The target was a YchJ-like middle NTF2-like domain-containing protein.

Target sequence: MNCPCCSGKEYENCCELFHLNKELPKTTEELMRSRYAAFAMVLPEYLVDTTHSSTQKDNDFSDIEDWAKSNKWLKLEIVFAKANKVRFRAYYQDKQGEIYEHDELSTFVQENGKWFYVDGEFY

Starting nanobody, numbered sequentially along the chain: QVQLVESGGGMVQPGGSLRLSCAASGFNLSFYLMSWVRRAPGKGPEWVSTIFLPFFSRDYADSVKGRFTISRDNAKNTLYLQMNSLKPEDTALYYCAKAKGNSKYDYDYWGQGTQVTVSS

Predicted starting complex, target first:
Amino acid sequence: MNCPCCSGKEYENCCELFHLNKELPKTTEELMRSRYAAFAMVLPEYLVDTTHSSTQKDNDFSDIEDWAKSNKWLKLEIVFAKANKVRFRAYYQDKQGEIYEHDELSTFVQENGKWFYVDGEFY
Amino acid sequence: QVQLVESGGGMVQPGGSLRLSCAASGFNLSFYLMSWVRRAPGKGPEWVSTIFLPFFSRDYADSVKGRFTISRDNAKNTLYLQMNSLKPEDTALYYCAKAKGNSKYDYDYWGQGTQVTVSS
């Protein structure tokens, strides 16, 4: 199947490699795409595991799972990716049919060769 | 019934710290955009910080970046604002607010507020 991250690749040759821990994302763009795909594939453990420890504690696996399941994940658009920053737009639809655009400038850090999401400004 | 109850305000000297709490009931705050907004005497509302946990996202006004931290406790359904290195300019009534959608400027429920006073 096509990867939900909108890379144009097959999932098994794209984000699945990261979700199965066969490879680590090498860039912040790869990490961001894999995290969007994890929302679409309902993989809350991956989302928590790729969140930096400074911000990780606020999240509950079951809440993330329920929210991801309650939405239809429409599209990811990477506006730019540079060093430790990614600007993206995620499009999703709730159960009532309302379509949302989440526009965020995300910040990442790299520790011991692994990238982590920290937080972001959103518009 | 949606209800937001702020607490933890008080009087503190410049350079001090306070931790505000916002107890939420009637909804799961994890699914909604939640903000702290403050109103200083004689001024309009000023957005302070927002958390939107479904996307793991946090955002801060420039005036508080590096000093304030927004967080929550899932088990207690409670939002927090840790305020460090407080300045007289931070003196305000602090409100917790629940967004209707995903805009950090459009809220459908507010608490009563908790007063923070920073003075020598």

All structures and outcomes here were computed predictions, and nothing was measured.

The first candidate, F56L in the nanobody's CDR2, ranked worse than the starting design, which remained the baseline. Phe56 had nestled among the target's Phe39, Leu47, Thr51, Asn59, Ile64 and Tyr117, with a backbone hydrogen bond to Tyr117. Leucine reached only Leu47, Asn59 and Ile64, probably because it was too small for this largely hydrophobic pocket.

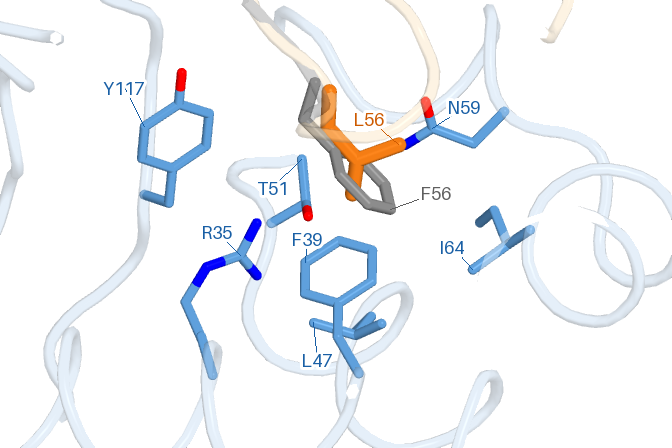
F56L, with the old side chain in gray, the new one in orange and target residues including Phe39, Leu47 and Ile64 in blue. The close-ups each come from a single predicted structure, whose polar contacts are dashed; the discussion ignores those that don't recur across predictions.

F31N, in CDR1, also underperformed in silico. Phe31 had lain against the target's Asp63, Asp66 and Trp67, whereas asparagine only grazed Trp67, and the neighboring binder residue Ser30 lost its hydrogen bond to Asp63. The small amide apparently left this helical surface poorly covered.

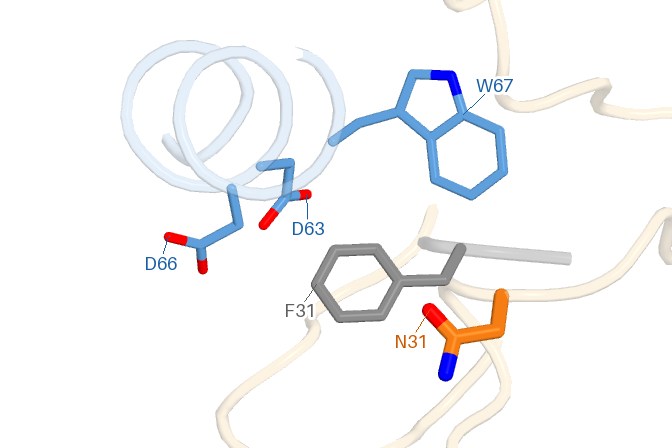
F31N beside the target's Asp63, Asp66 and Trp67.

Combining F55I and D59E in CDR2 gave a candidate that ranked worse. Phe55 had occupied an aromatic cluster including the target's Phe39, Trp67 and Trp73, while the binder's Asp59 had hydrogen-bonded to the backbone of target Phe122. The edited nanobody could not be placed reliably, so its contacts offered no explanation.

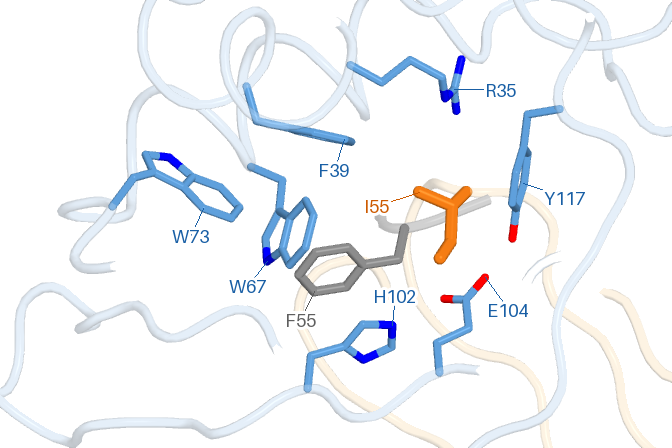
F55I with the target's Phe39, Trp67, Trp73 and His102.

S57T, in CDR2, ranked better and became the baseline. Threonine preserved serine's hydrogen bonds to the target's Glu104 and Tyr117 and its contact with Phe122, while adding packing against Glu104 and Gly120. The extra methyl group seemed to fill spare room without disturbing the hydroxyl.

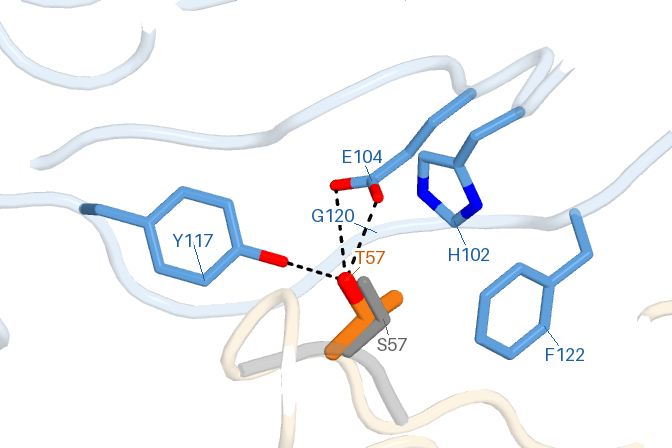
S57T among the target's Glu104, Tyr117, Gly120 and Phe122.

The CDR2 edits L53M and P54F together outperformed that baseline in silico, and both were carried forward. Leu53 had touched target Asp58, but methionine lay along Asp63, Ile64 and Trp67. Where proline had met only target Trp67, Phe54 also reached Tyr36, Phe39, Trp73, Ala90 and His102. The binder's Phe55 shifted toward target Met32 and gained a backbone hydrogen bond to Arg35. Fuller occupation of the aromatic cluster was a plausible cause, though neither edit was tested alone.

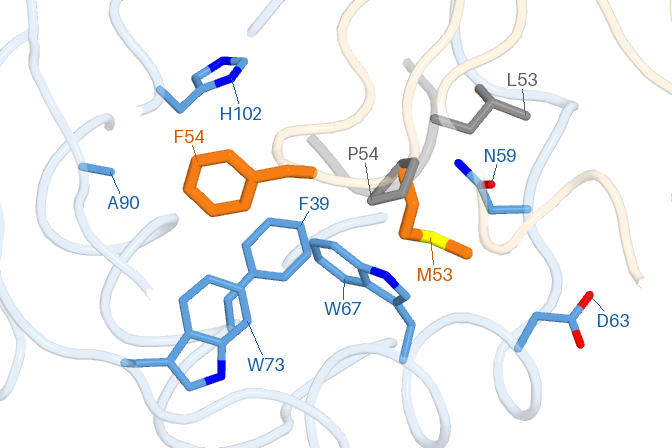
P54F and L53M with the target's Phe39, Asp63, Trp67 and Trp73.

With N102Y in CDR3, the design ranked worse. Asn102 had touched target Tyr100 and hydrogen-bonded to the backbone of Glu101. Tyrosine traded that bond for one to Trp67 and leaned on Trp67, Tyr92 and Tyr100. In this orientation, the added aromatic contact apparently did not repay the loss.

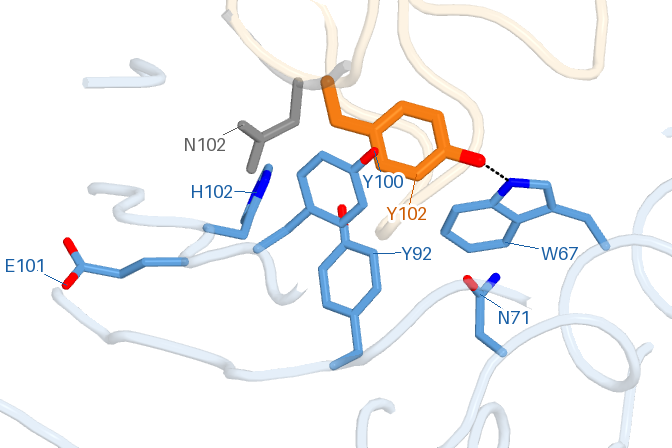
N102Y near the target's Trp67, Tyr92, Tyr100 and Glu101.

The candidate carrying F54Y and D59A ranked far worse. Tyr54 lay against the target's Asp63, Ile64 and Trp67, having left most of the aromatic cluster, perhaps because its hydroxyl was hard to bury there. Ala59 lost aspartate's contacts with target Glu121 and Phe122, including the backbone hydrogen bond. Either edit could have caused the drop.

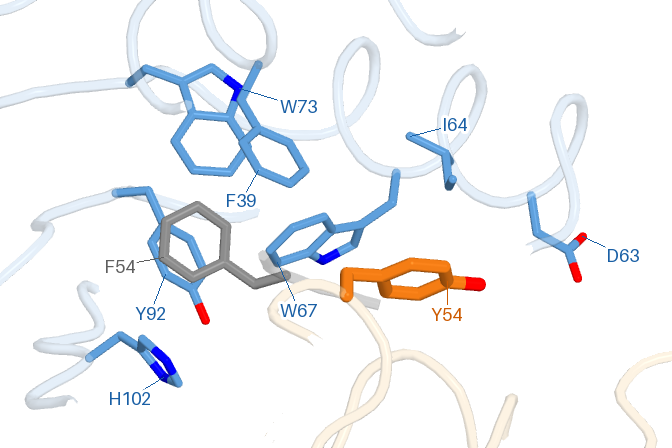
F54Y with the target's Phe39, Asp63, Ile64 and Trp67.

M53L, F56L and T57S together underperformed by a wide margin in silico. Position 53 let go of target Asp63, position 56 of Phe39 and Thr51, and position 57 lost its packing against Glu104 and Gly120 while keeping its hydrogen bonds. Thinner packing along CDR2 was the likely cost.

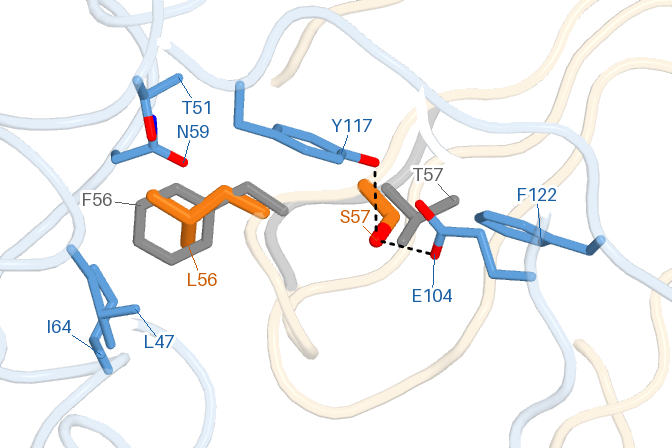
F56L and T57S with the target's Leu47, Ile64, Glu104 and Tyr117.

N102V ranked worse than the baseline. Valine stayed against target Tyr100 and reached Phe122, but its side chain could not hydrogen-bond to the Glu101 backbone. Hydrophobic contact alone seemed a poor substitute at this CDR3 position.

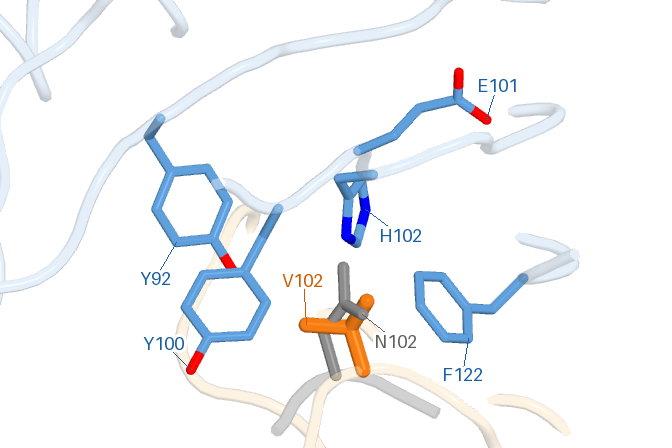
N102V beside the target's Tyr100, Glu101 and Phe122.

Pairing F54P with F56L also produced a worse-ranking candidate. Proline again touched only target Trp67, and the binder's Phe55 moved back toward target Trp73, Ala90 and His102, giving up Met32 and its bond to Arg35. Leu56 held only the target's Asn59 and Ile64. One ring apparently could not cover the surface that three had shared.

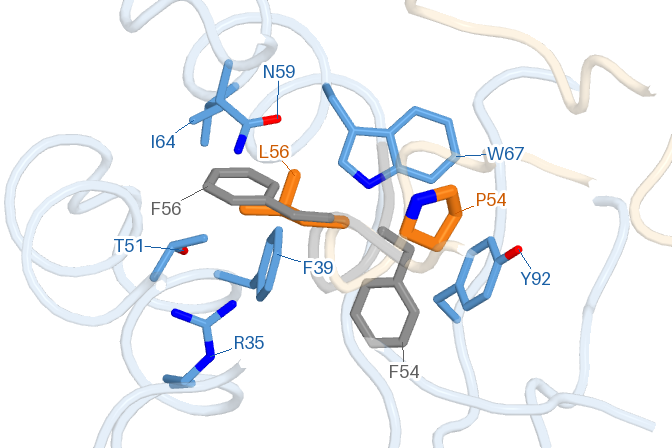
F56L and F54P with the target's Phe39, Asn59, Ile64 and Trp67.

F56L with N102D ranked far worse. Leucine lost the target's Phe39, Val48 and Thr51, while Asp102 kept Tyr100 but not the bond to the Glu101 backbone. Unlike asparagine, a charged aspartate side chain cannot donate a hydrogen bond, and its charge may also have suited this acidic target poorly.

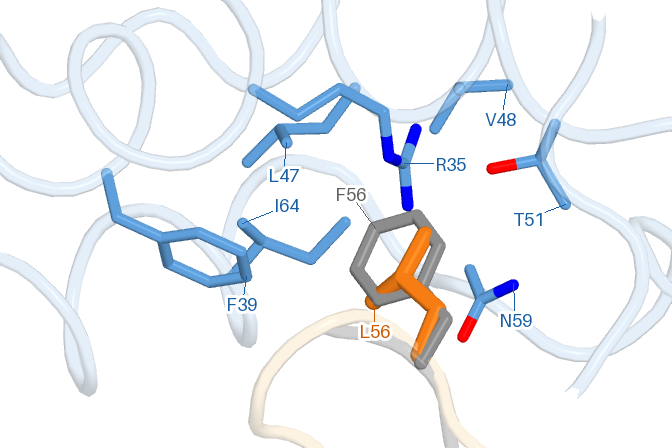
F56L among the target's Phe39, Leu47, Val48 and Thr51.

When T57S accompanied N102D, the candidate again ranked far worse. Serine gave up threonine's packing against target Glu104 and Gly120, and aspartate again lacked the bond to Glu101. The binder's Ser30 and Phe31 also lost contact with target Asp63, so several small losses may have added up.

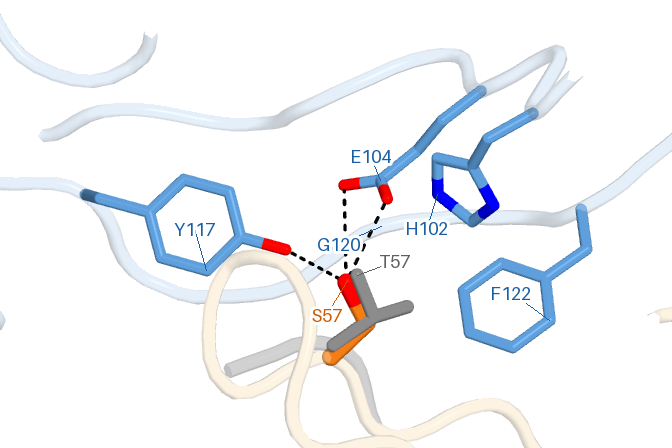
T57S with the target's Glu104, Tyr117, Gly120 and Phe122.

F52I, in CDR2, ranked about level with the baseline and was not kept. Phe52 had touched the target's Trp67 and His102, and isoleucine retained only His102. Elsewhere, the binder's Phe54 gained target Phe88 while CDR1 lost contacts with Asp63. The ring at position 52 appeared dispensable.

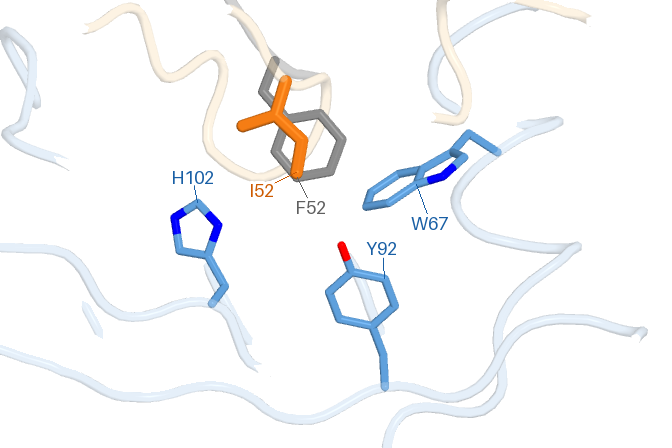
F52I near the target's Trp67, Tyr92 and His102.

The CDR1 pair S30Y and F31N left the ranking essentially unchanged, and the baseline stood. Tyr30 exchanged serine's hydrogen bond to target Asp63 for one to Asp66 and rested against both, while Asn31 kept only Trp67. Tyrosine may have covered the surface that Phe31 vacated, which would explain why F31N had fared worse alone.

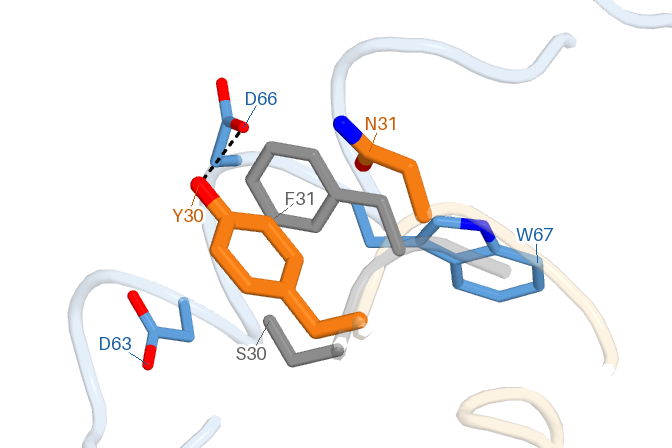
F31N and S30Y beside the target's Asp63, Asp66 and Trp67.

A candidate with T57H and R58L in CDR2 and G101M in CDR3 ranked far worse. His57 bonded to the backbone of target Gly120 in place of Glu104 and Tyr117. Leu58 touched target Lys57 but lost arginine's salt bridge to Asp58 and hydrogen bond to the Thr55 backbone. Met101 reached target Glu98 and Tyr100, which probably could not offset those lost polar anchors.

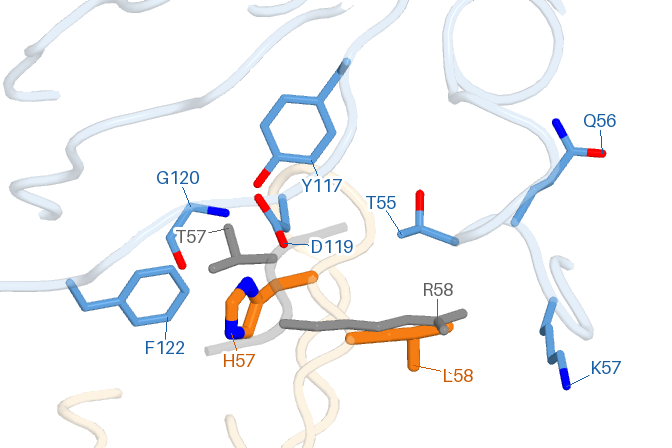
T57H and R58L with the target's Thr55, Lys57, Tyr117 and Gly120.

S30H with G101Y underperformed in silico. His30 touched target Asp63 without serine's hydrogen bond, and Tyr101 settled against target Tyr100, which glycine had only brushed. The binder's Thr57 also lost its bond to target Tyr117, so the added bulk may have been worth less than the hydrogen bonds lost.

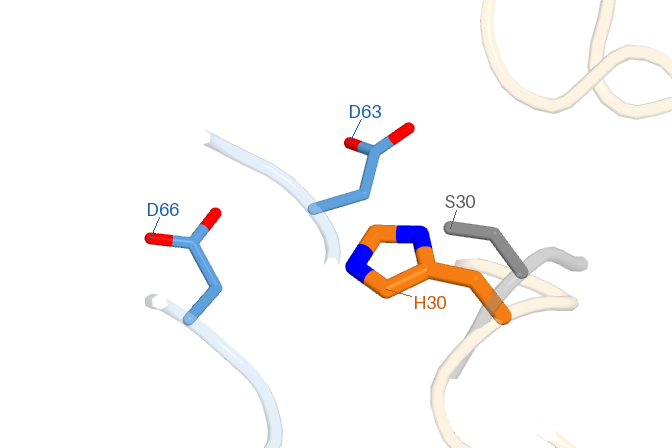
S30H beside the target's Asp63 and Asp66.

Making D59A in CDR2 and K104R in CDR3 left the design ranking far worse. Both original residues had hydrogen-bonded to the backbone of target Phe122, and both replacements merely touched that residue. The binder's Thr57 lost its bond to target Tyr117 as well. This suggested that polar contacts near the target's C-terminus mattered, without separating the two edits.

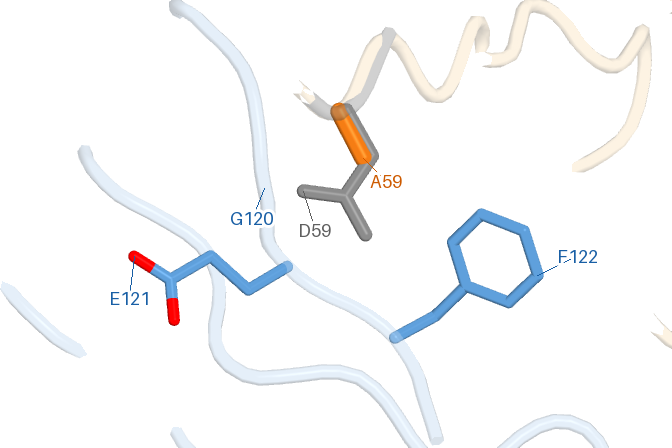
D59A with the target's Gly120, Glu121 and Phe122.

F31Y, F52I and N102Y, one edit in each CDR, together ranked better and were kept. Tyr31 retained only target Trp67, and Ile52 touched His102 and Phe122. The binder's Tyr102 lacked asparagine's backbone bond but hydrogen-bonded to the target's Tyr92 and His102, fitting against both and against Tyr100, Glu101 and Phe122. Alone, N102Y had ranked worse and F52I level. The smaller residue at 52 may have let the tyrosine settle differently, although a contribution from F31Y could not be excluded.

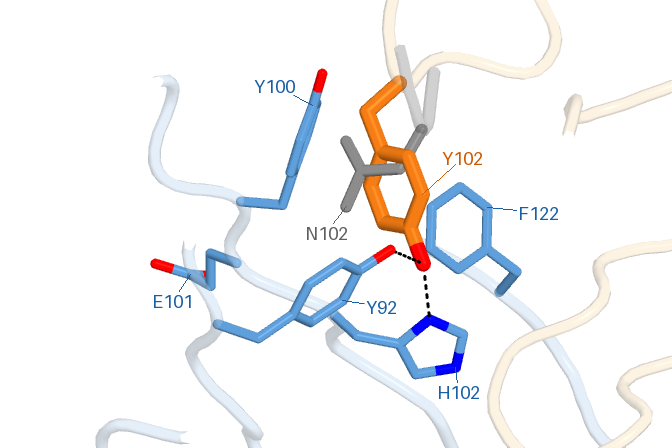
N102Y among the target's Tyr92, Tyr100, Glu101, His102 and Phe122.

That candidate was the best overall. It carried F31Y, F52I, L53M, P54F, S57T and N102Y, ranked far better than the starting nanobody and had a confidently predicted interface.

Final sequence: QVQLVESGGGMVQPGGSLRLSCAASGFNLSYYLMSWVRRAPGKGPEWVSTIIMFFFTRDYADSVKGRFTISRDNAKNTLYLQMNSLKPEDTALYYCAKAKGYSKYDYDYWGQGTQVTVSS

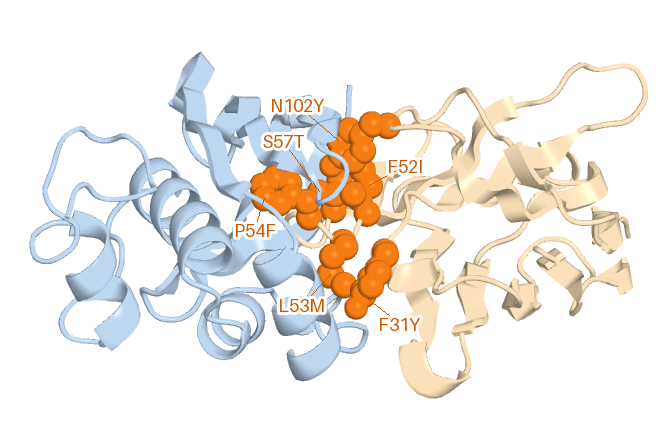
The final complex, with the target in pale blue, the binder in pale orange and the side chains that differ from the start as orange spheres.

The predictions favored a binder whose CDR2 filled the target's hydrophobic surface, with Met53 along the helix bearing target Trp67, Phe54 in the aromatic cluster, Phe55 beside it and Phe56 in the pocket around target Leu47 and Ile64. Around that core they favored polar anchors on the binder: Thr57 bonded to target Glu104, Arg58 paired with target Asp58, and Asp59 and Lys104 holding the backbone of target Phe122. An aromatic residue at binder position 30 or 31 appeared useful. Position 102 did best with a hydrogen-bonding side chain, either asparagine or, in the company of Ile52 and Tyr31, tyrosine.

The predictions disfavored leucine at 56, serine in place of threonine at 57 and valine at 102. They also went against combinations that put proline or tyrosine at 54, placed aspartate at 102 or removed the polar anchors.